# Interface mutations in a minibinder against MraZ

The binder covers a patch of β-strands and adjoining loops on the bacterial transcriptional regulator MraZ, where residues near the N-terminus lie beside a much later stretch of the chain. This surface mixes aromatic and aliphatic side chains with polar groups and exposed backbone. All structures and effects on binding reported here come from computation, not experiment.

Target sequence: MAGLLGFYQRSLDDKGRLVLPPELRNRLDPQVVMSRWYDNSLALFREAEYSRFAASLHRLGSSDPKIRTARREIFGGACLVGIDAQGRMSVPERLLEGVLMDREKDRDLVLLGDWNKVLIHSGLRYTDMARKDQVNLDEALSSVEMSAREGLPPEDNEEEIVTVSG

Starting binder, 67 residues: SAERDLLKGMMAQVVMIALAQVSGYIKQIQKNKGDKKLEAELERQIKRVQDRANAILRALMRAIDAA

Structure prediction before any mutation:
């Protein structure tokens, strides 16, 4: 299992630095690419992974307006950030403004391993959205366990009940 | 593949649910600063959510690797 994984709550210090959990830091480089990402988040990439992603996006060409927009958002905001010996990194102020809802009050972040990248979300931004979804973690876990045990997709699209091995 | 896409969707759901629960606890801690008993309980709940979510994410990742 080589991918970045896990869910971790961390808080910014008074200097705008963030301590990475060892589980993520140990799978990252001493320098990482930090970029804007979807859903008011930031993404951290190993340089090799960022280069592969950038090459893939470049191969799609620039005639598609959606591709041009993605390139501007991702490449235009990207920067190299160093991770020190204690696992701390500084988040540039410009990028924090895109993540935090209130720079003074909103210092609590959640870090998410997402295979080839780490996502950074505001810990306060999603409170109202969570109530709207009204989904319980235990219910979601039970659904995932049932699907994995039986090899069937959860209740959707019956035409795709063709065997799923896992 | 369709199998991998389904499993990745399940991982996204687990993450979104965990994020929502942790966000709720963070807000409660901030509203109740100074109540150390409540803060400790809420921090335990955050850890519980993290542990459960991470166990499921690891299981889903193994299933993706097998597919």
């Amino acid at each position: 299992m080589a991918g970045l994984l896990g869910f971790y709550q961390r808080s910014l210090d008074d200097k705008g630095r963030l301590v990475l959990p060892p589980e993520l830091r140990n799978r990252l480089d001493p320098q990482v690419v930090m970029s804007r990402w979807y859903d008011n988040s930031l993404a951290l990439f190993r340089e090799a992974e960022y280069s592969r992603f950038a090459a893939s996006l470049h191969r799609l060409g620039s005639s598609d307006p959606k591709i041009r927009t993605a390139r501007r958002e991702i490449f235009g905001g990207a920067c190299l950030v160093g991770i020190d010996a204690q696992g701390r990194m500084s988040v540039p102020e410009r990028l924090l403004e895109g993540v935090l809802m209130d720079r003074e009050k909103d210092r609590d972040l959640v870090l998410l391993g997402d295979w080839n990248k780490v996502l950074i979300h505001s810990g306060l931004r999603y409170t109202d959205m969570a109530r709207k979804d009204q989904v319980n973690l235990d219910e979601a876990l039970s659904s995932v366990e049932m699907s994995a045990r039986e090899g069937l997709p959860p209740e959707d699209n019956e035409e795709e009940i063709v065997t799923v091995s896992g | 593949s369709a199998e991998r896409d389904l499993l990745k969707g399940m991982m996204a759901q687990v993450v979104m649910i965990a994020l929502a629960q942790v966000s709720g606890y963070i807000k409660q801690i901030q509203k109740n600063k100074g109540d150390k008993k409540l803060e400790a309980e809420l921090e335990r709940q955050i850890k519980r959510v993290q542990d459960r979510a991470n166990a499921i994410l690891r299981a889903l990742m193994r299933a993706i690797d097998a597919a």

Two binder helices form the interface. Helix 1 runs from Trp115 of the target past Phe7 to Leu124, while helix 2 lies along target residues Leu5 to Gln9 and also reaches Trp115. Each variant is compared with the baseline, the best design up to that point.

1. L19Y is predicted to weaken binding relative to the starting design. Leu19, on binder helix 1, rests against Phe7, Val110 and Tyr126 of the target, a hydrophobic cluster that suits an aliphatic side chain. The tyrosine variant cannot be placed reliably, so its contacts are unknown, but a larger, flatter side chain may fit the cluster poorly.

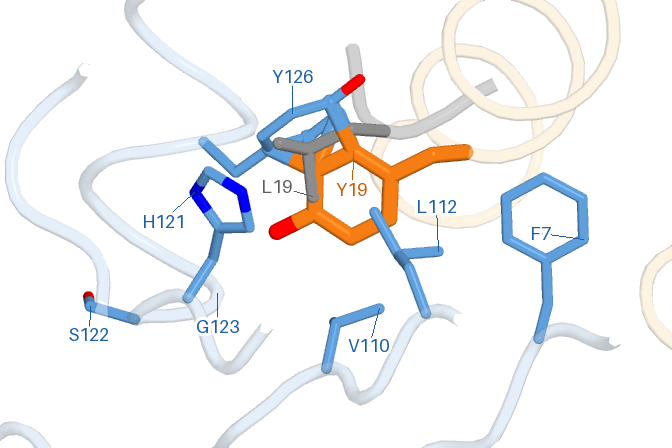
L19Y, with the old side chain in gray, the new one in orange and target residues, including Phe7, Val110 and Tyr126, in blue. These views use one predicted model apiece and draw its polar contacts as dashes; the text counts only contacts that most of the models share.

2. L19I also scores below the baseline. Isoleucine matches leucine in size and hydrophobicity but branches closer to the backbone, and no dependable binding geometry emerges for it. The result suggests that the target's Phe7, Val110 and Tyr126 select for shape as well as nonpolar character.

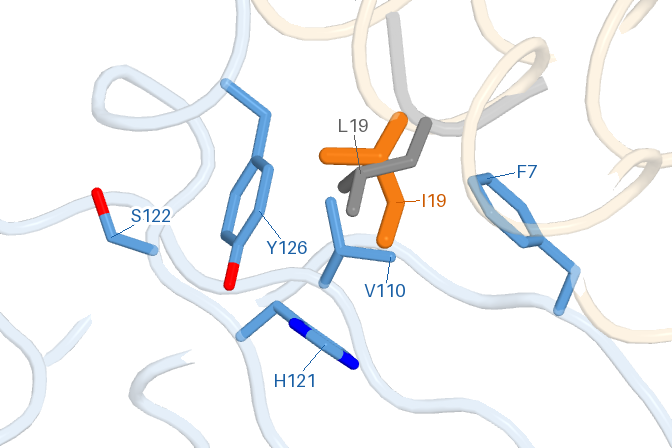
L19I beside target residues Phe7, Val110, His121 and Tyr126.

3. Q50V is predicted to diminish binding. Gln50, on binder helix 2, lies against the target's Phe7 and Tyr8 and hydrogen-bonds to the backbone of Gln9 in the same strand. The variant's placement is uncertain, but valine is shorter and its side chain cannot form that bond, which plausibly accounts for the loss.

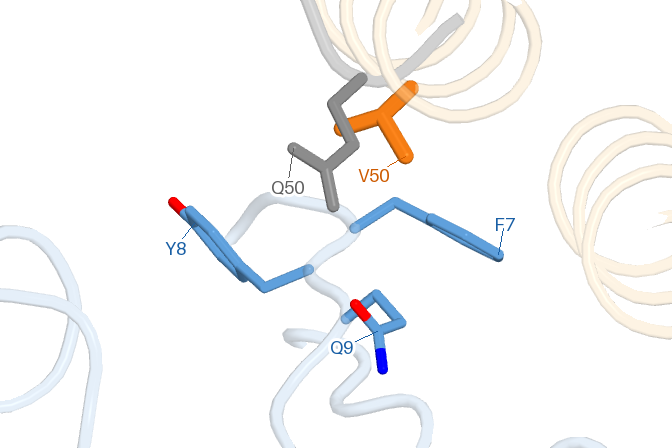
Q50V with Phe7, Tyr8 and Gln9 of the target.

4. With L19E, the design scores below the baseline. The mutation puts a carboxylate where leucine meets the target's Phe7, Val110 and Tyr126, and the resulting complex is poorly defined. Removing a charged group from water is costly, so a mismatch with this nonpolar site is a likely cause.

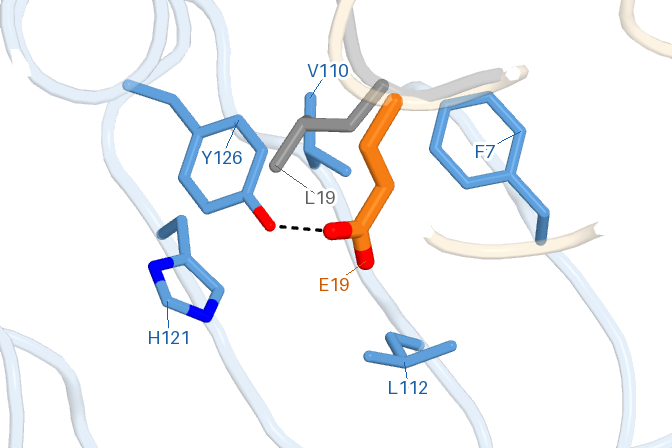
L19E among target residues Phe7, Val110, Leu112 and Tyr126.

5. L57S is predicted to weaken binding. Leu57 of binder helix 2 makes a hydrophobic contact with Leu5 in the target's N-terminal loop. Small, polar serine would probably give up that packing, although the model is too uncertain to show it.

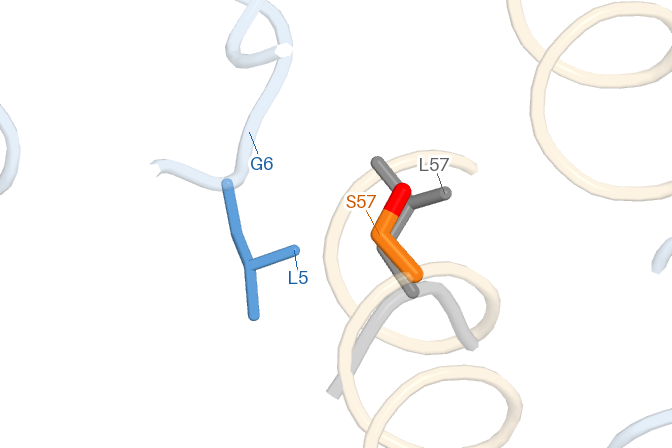
L57S next to Leu5 and Gly6 of the target.

6. L57F likewise scores below the starting design, which remains the baseline. Phenylalanine keeps the side chain facing the target's Leu5 hydrophobic, yet the binder finds no convincing position. Taken with the serine result, this suggests that the loop favors the size and shape of leucine.

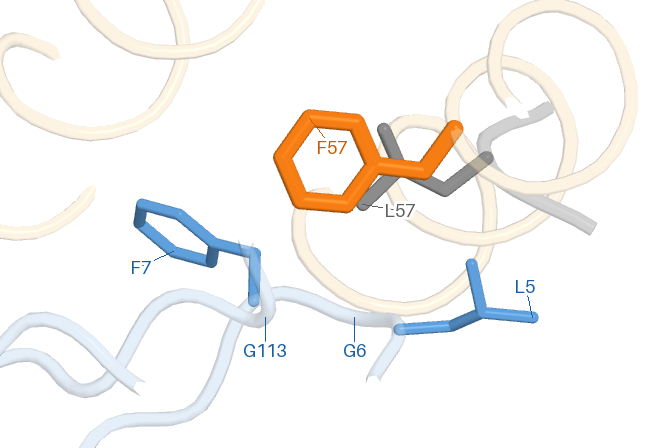
L57F with target residues Leu5, Gly6, Phe7 and Gly113.

7. Q21L scores about level with the baseline and is not kept. Gln21 on binder helix 1 only grazes the target's Leu137, whereas leucine packs against it. Binder residues Gln13, Ile17 and Arg52 gain contacts with the target's Val144, Ala140 and Leu141, respectively, while binder Met61 loses the target's Met1. Extra packing along this segment thus brings no clear predicted benefit.

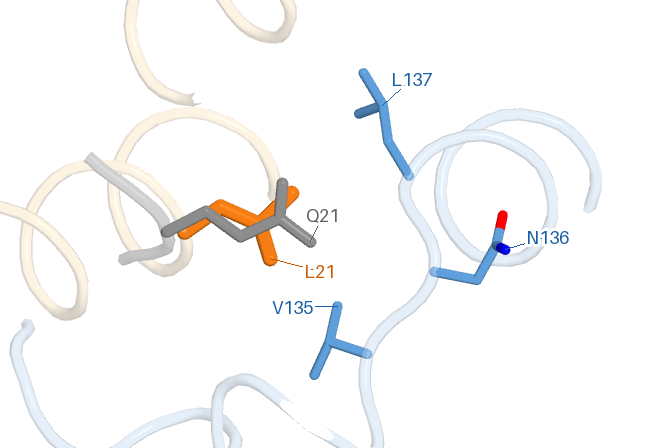
Q21L near Val135, Asn136 and Leu137 of the target.

8. M16R is predicted to boost binding greatly and becomes the baseline. Met16 on binder helix 1 leans on the target's Tyr126; arginine instead lies against Asp128 and Ala130. A positive group near the aspartate may be favorable, although the modelled contact is packing rather than a salt bridge. Elsewhere, binder Met11, Leu19 and Ser23 gain packing with the target's Trp115, His121 and Gly123, respectively. Binder Gln30 loses its hydrogen bond to target Asp108, and binder Asn54 and Met61 part from target Gly6 and Met1. The benefit may partly reflect this wider adjustment.

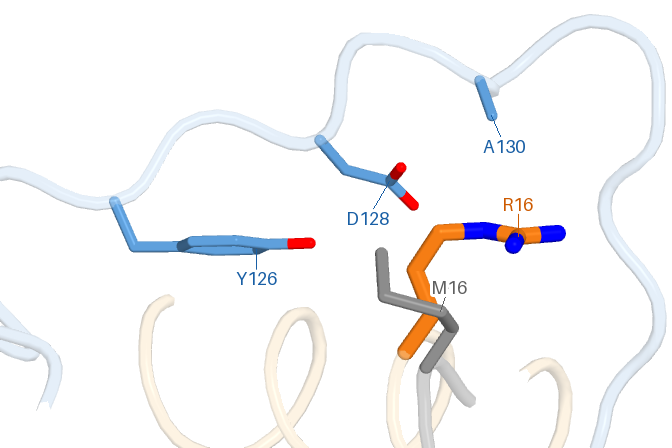
M16R with target residues Tyr126, Asp128 and Ala130.

9. L19Y, now added to M16R, scores far below the baseline. The binder's Leu19 here touches His121 of the target along with Phe7, Val110 and Tyr126, and tyrosine again yields no trustworthy arrangement. Arginine at position 16 does not appear to make this site more tolerant of a ring.

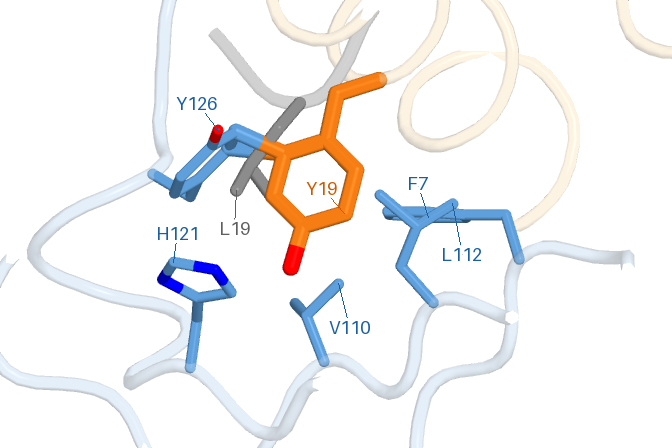
L19Y beside Phe7, Val110, His121 and Tyr126 of the target.

10. L19R is predicted to diminish binding sharply. A long, charged side chain replaces the leucine seated in the same target cluster, and its contacts cannot be assigned with confidence. Since glutamate also scores below leucine, the site seems unsuited to a charge of either sign.

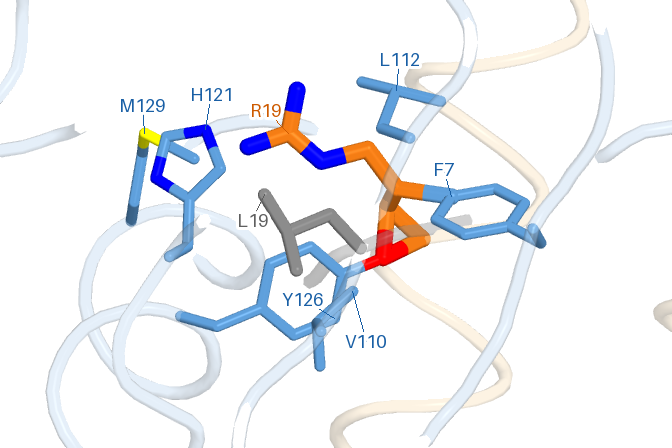
L19R among target residues including Phe7, Val110, Tyr126 and Met129.

11. A18M scores far below the baseline. Ala18 on binder helix 1 sets its methyl group against the target's Phe7, and the methionine variant has no well-defined placement. Alanine probably lets the helix approach the ring closely, leaving little room for a longer side chain.

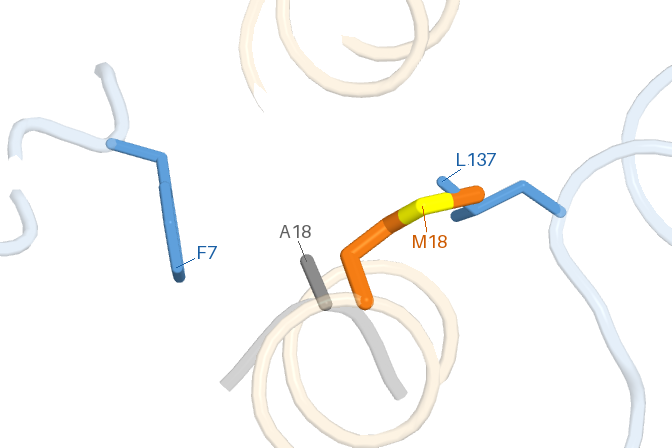
A18M, with the variant laid onto the earlier design's pose, near target residues Phe7 and Leu137.

12. R16K is predicted to weaken binding greatly. Where the binder's arginine lies against Asp128 and Ala130 of the target, lysine merely brushes Asp133. The binder shifts: its Ser23 loses packing with target Gly123, and its Lys27 loses both a contact with target Leu124 and a hydrogen bond to the Tyr126 backbone. New contacts from binder Ala20, Gln50 and Met61 to target Ala130, Gln9 and Met1 do not compensate. Positive charge alone seems insufficient, and arginine's reach or flat guanidinium group may be what matters.

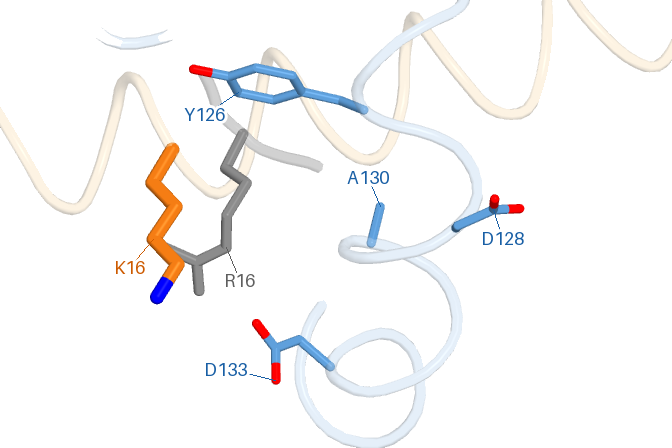
R16K with Tyr126, Asp128, Ala130 and Asp133 of the target.

13. The L57Y variant scores far below the baseline. In the M16R design, binder Leu57 sits against the target's Gly6, and with tyrosine the complex cannot be modelled reliably. Packing on glycine means lying close to the backbone, where a rigid ring may be hard to accommodate, in line with the phenylalanine result.

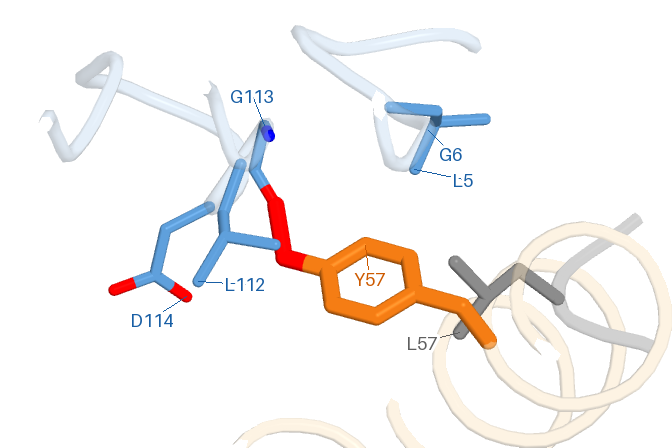
L57Y near target residues including Leu5, Gly6, Leu112 and Gly113.

14. I64Y is predicted to strengthen binding, making M16R + I64Y the baseline. Position 64, near the end of binder helix 2, contacts the target's Trp115 both before and after the mutation. Tyrosine offers a broader, aromatic face that may pair better with the indole ring of this loop residue. Binder Leu57 also regains its contact with the target's Leu5.

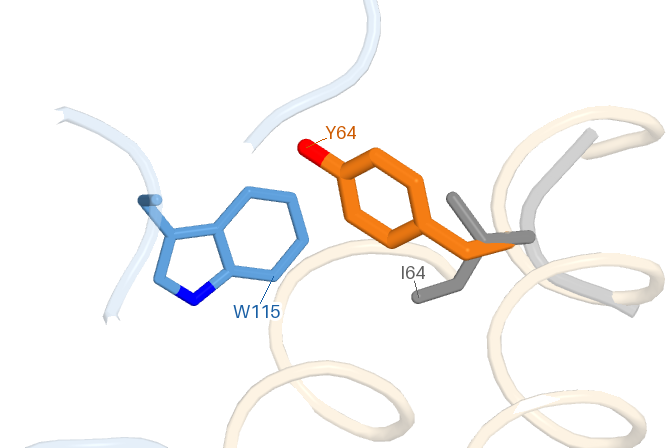
I64Y beside the target's Trp115, with the old binder laid onto the new pose.

15. On the M16R + I64Y baseline, L19Y is predicted to diminish binding severely. Leucine still meets the target's Phe7, Val110, His121 and Tyr126, and tyrosine once more leaves the binder's position unresolved. A loss that recurs across these backgrounds points to a local problem of fit.

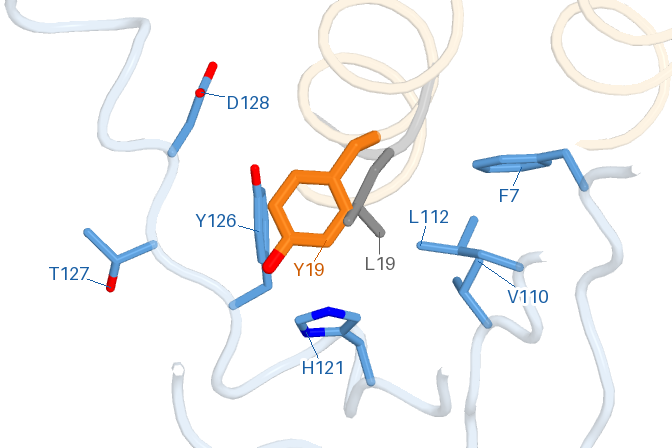
L19Y, with the variant laid onto the earlier design's pose, among target residues including Phe7, Val110, His121 and Tyr126.

16. V15N scores above the baseline and is carried forward with M16R + I64Y. Both valine and asparagine at this helix 1 position touch the target's Leu112. The binder shifts, bringing its Ala53 onto target Phe7, while its Ile17, Ala20 and Asn54 lose contact with target Leu137, Asp128 and Tyr8, respectively. No new hydrogen bond is seen, and the contacts do not readily explain the gain.

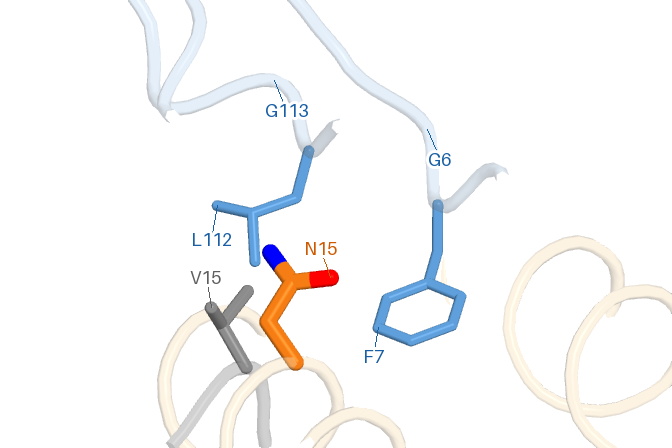
V15N with Gly6, Phe7, Leu112 and Gly113 of the target.

17. I46V leaves predicted binding essentially unchanged, so the baseline keeps isoleucine. Either residue on binder helix 2 rests against the target's Gln9, and no other contact changes. The methylene group that distinguishes them appears to contribute little.

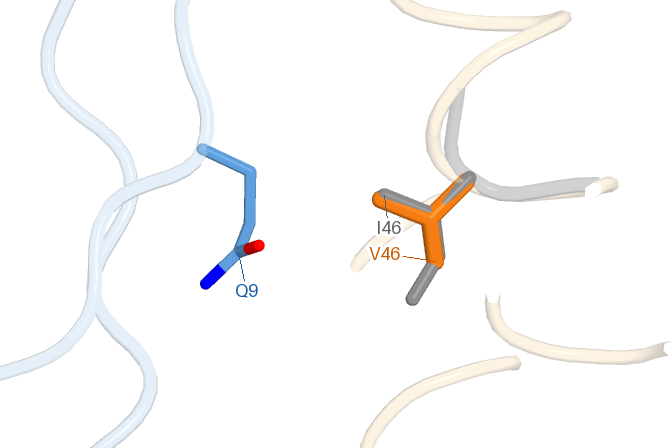
I46V next to the target's Gln9, with the old binder laid onto the new pose.

18. L19E scores far below the baseline. This time glutamate can be placed: it keeps the target's Phe7 and Tyr126, hydrogen-bonds to the latter and touches Leu112, but gives up Val110 and His121. The binder moves, and its Ile17 and Ile56 gain target Leu137 and Leu141. Its Ser23 and Ala53 lose packing with target Gly123 and Phe7, and its Lys27 loses the bond to the Tyr126 backbone. The new hydrogen bond probably cannot repay the cost of a charge in nonpolar surroundings.

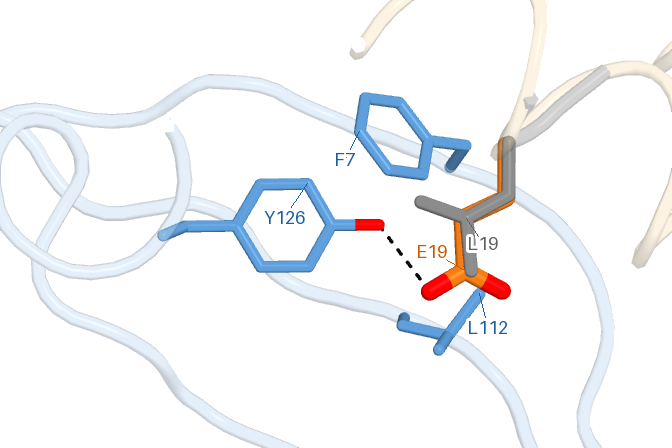
L19E with target residues Phe7, Leu112 and Tyr126, the old binder laid onto the new pose.

The best design overall is V15N + M16R + I64Y. It scores far above the starting design, and its interface is modelled with confidence.

Final binder: SAERDLLKGMMAQVNRIALAQVSGYIKQIQKNKGDKKLEAELERQIKRVQDRANAILRALMRAYDAA

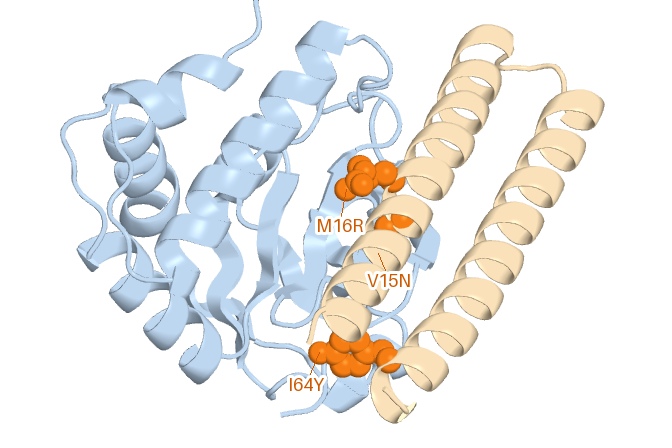
The whole final complex, with the target in pale blue, the binder in pale orange and the side chains that differ from the start as orange spheres.

The predictions favor a binder that fits closely around the target's Phe7. Helix 1 supplies a small Ala18, a nonpolar Val22 and Leu19, which also reaches the target's Val110, His121 and Tyr126 and scores above every replacement tried. Helix 2 adds Ala53, along with amide side chains at Gln50 and Asn54 that hydrogen-bond to the target's strand backbone, and a leucine at 57 against the target's Leu5 and Gly6.

Around this center, the target's Trp115 is met by binder Lys8, Met11, Met61 and preferably a tyrosine at 64. Binder Ser23 and Lys27 bond to the backbone of the target loop from Gly123 to Tyr126, with Ile26 and Gln30 packed alongside, though no variant tests these positions. Arginine is strongly favored over methionine or lysine at 16, even though it is not among the main contacts of the final model, and asparagine is favored over valine at 15 for unclear reasons.

The predictions argue against charge, an aromatic ring or β-branching at binder position 19, a long side chain at 18, valine in place of the amide at 50, and serine or an aromatic residue at 57. Leucine at 21 and valine at 46 are tolerated but bring no expected gain in binding.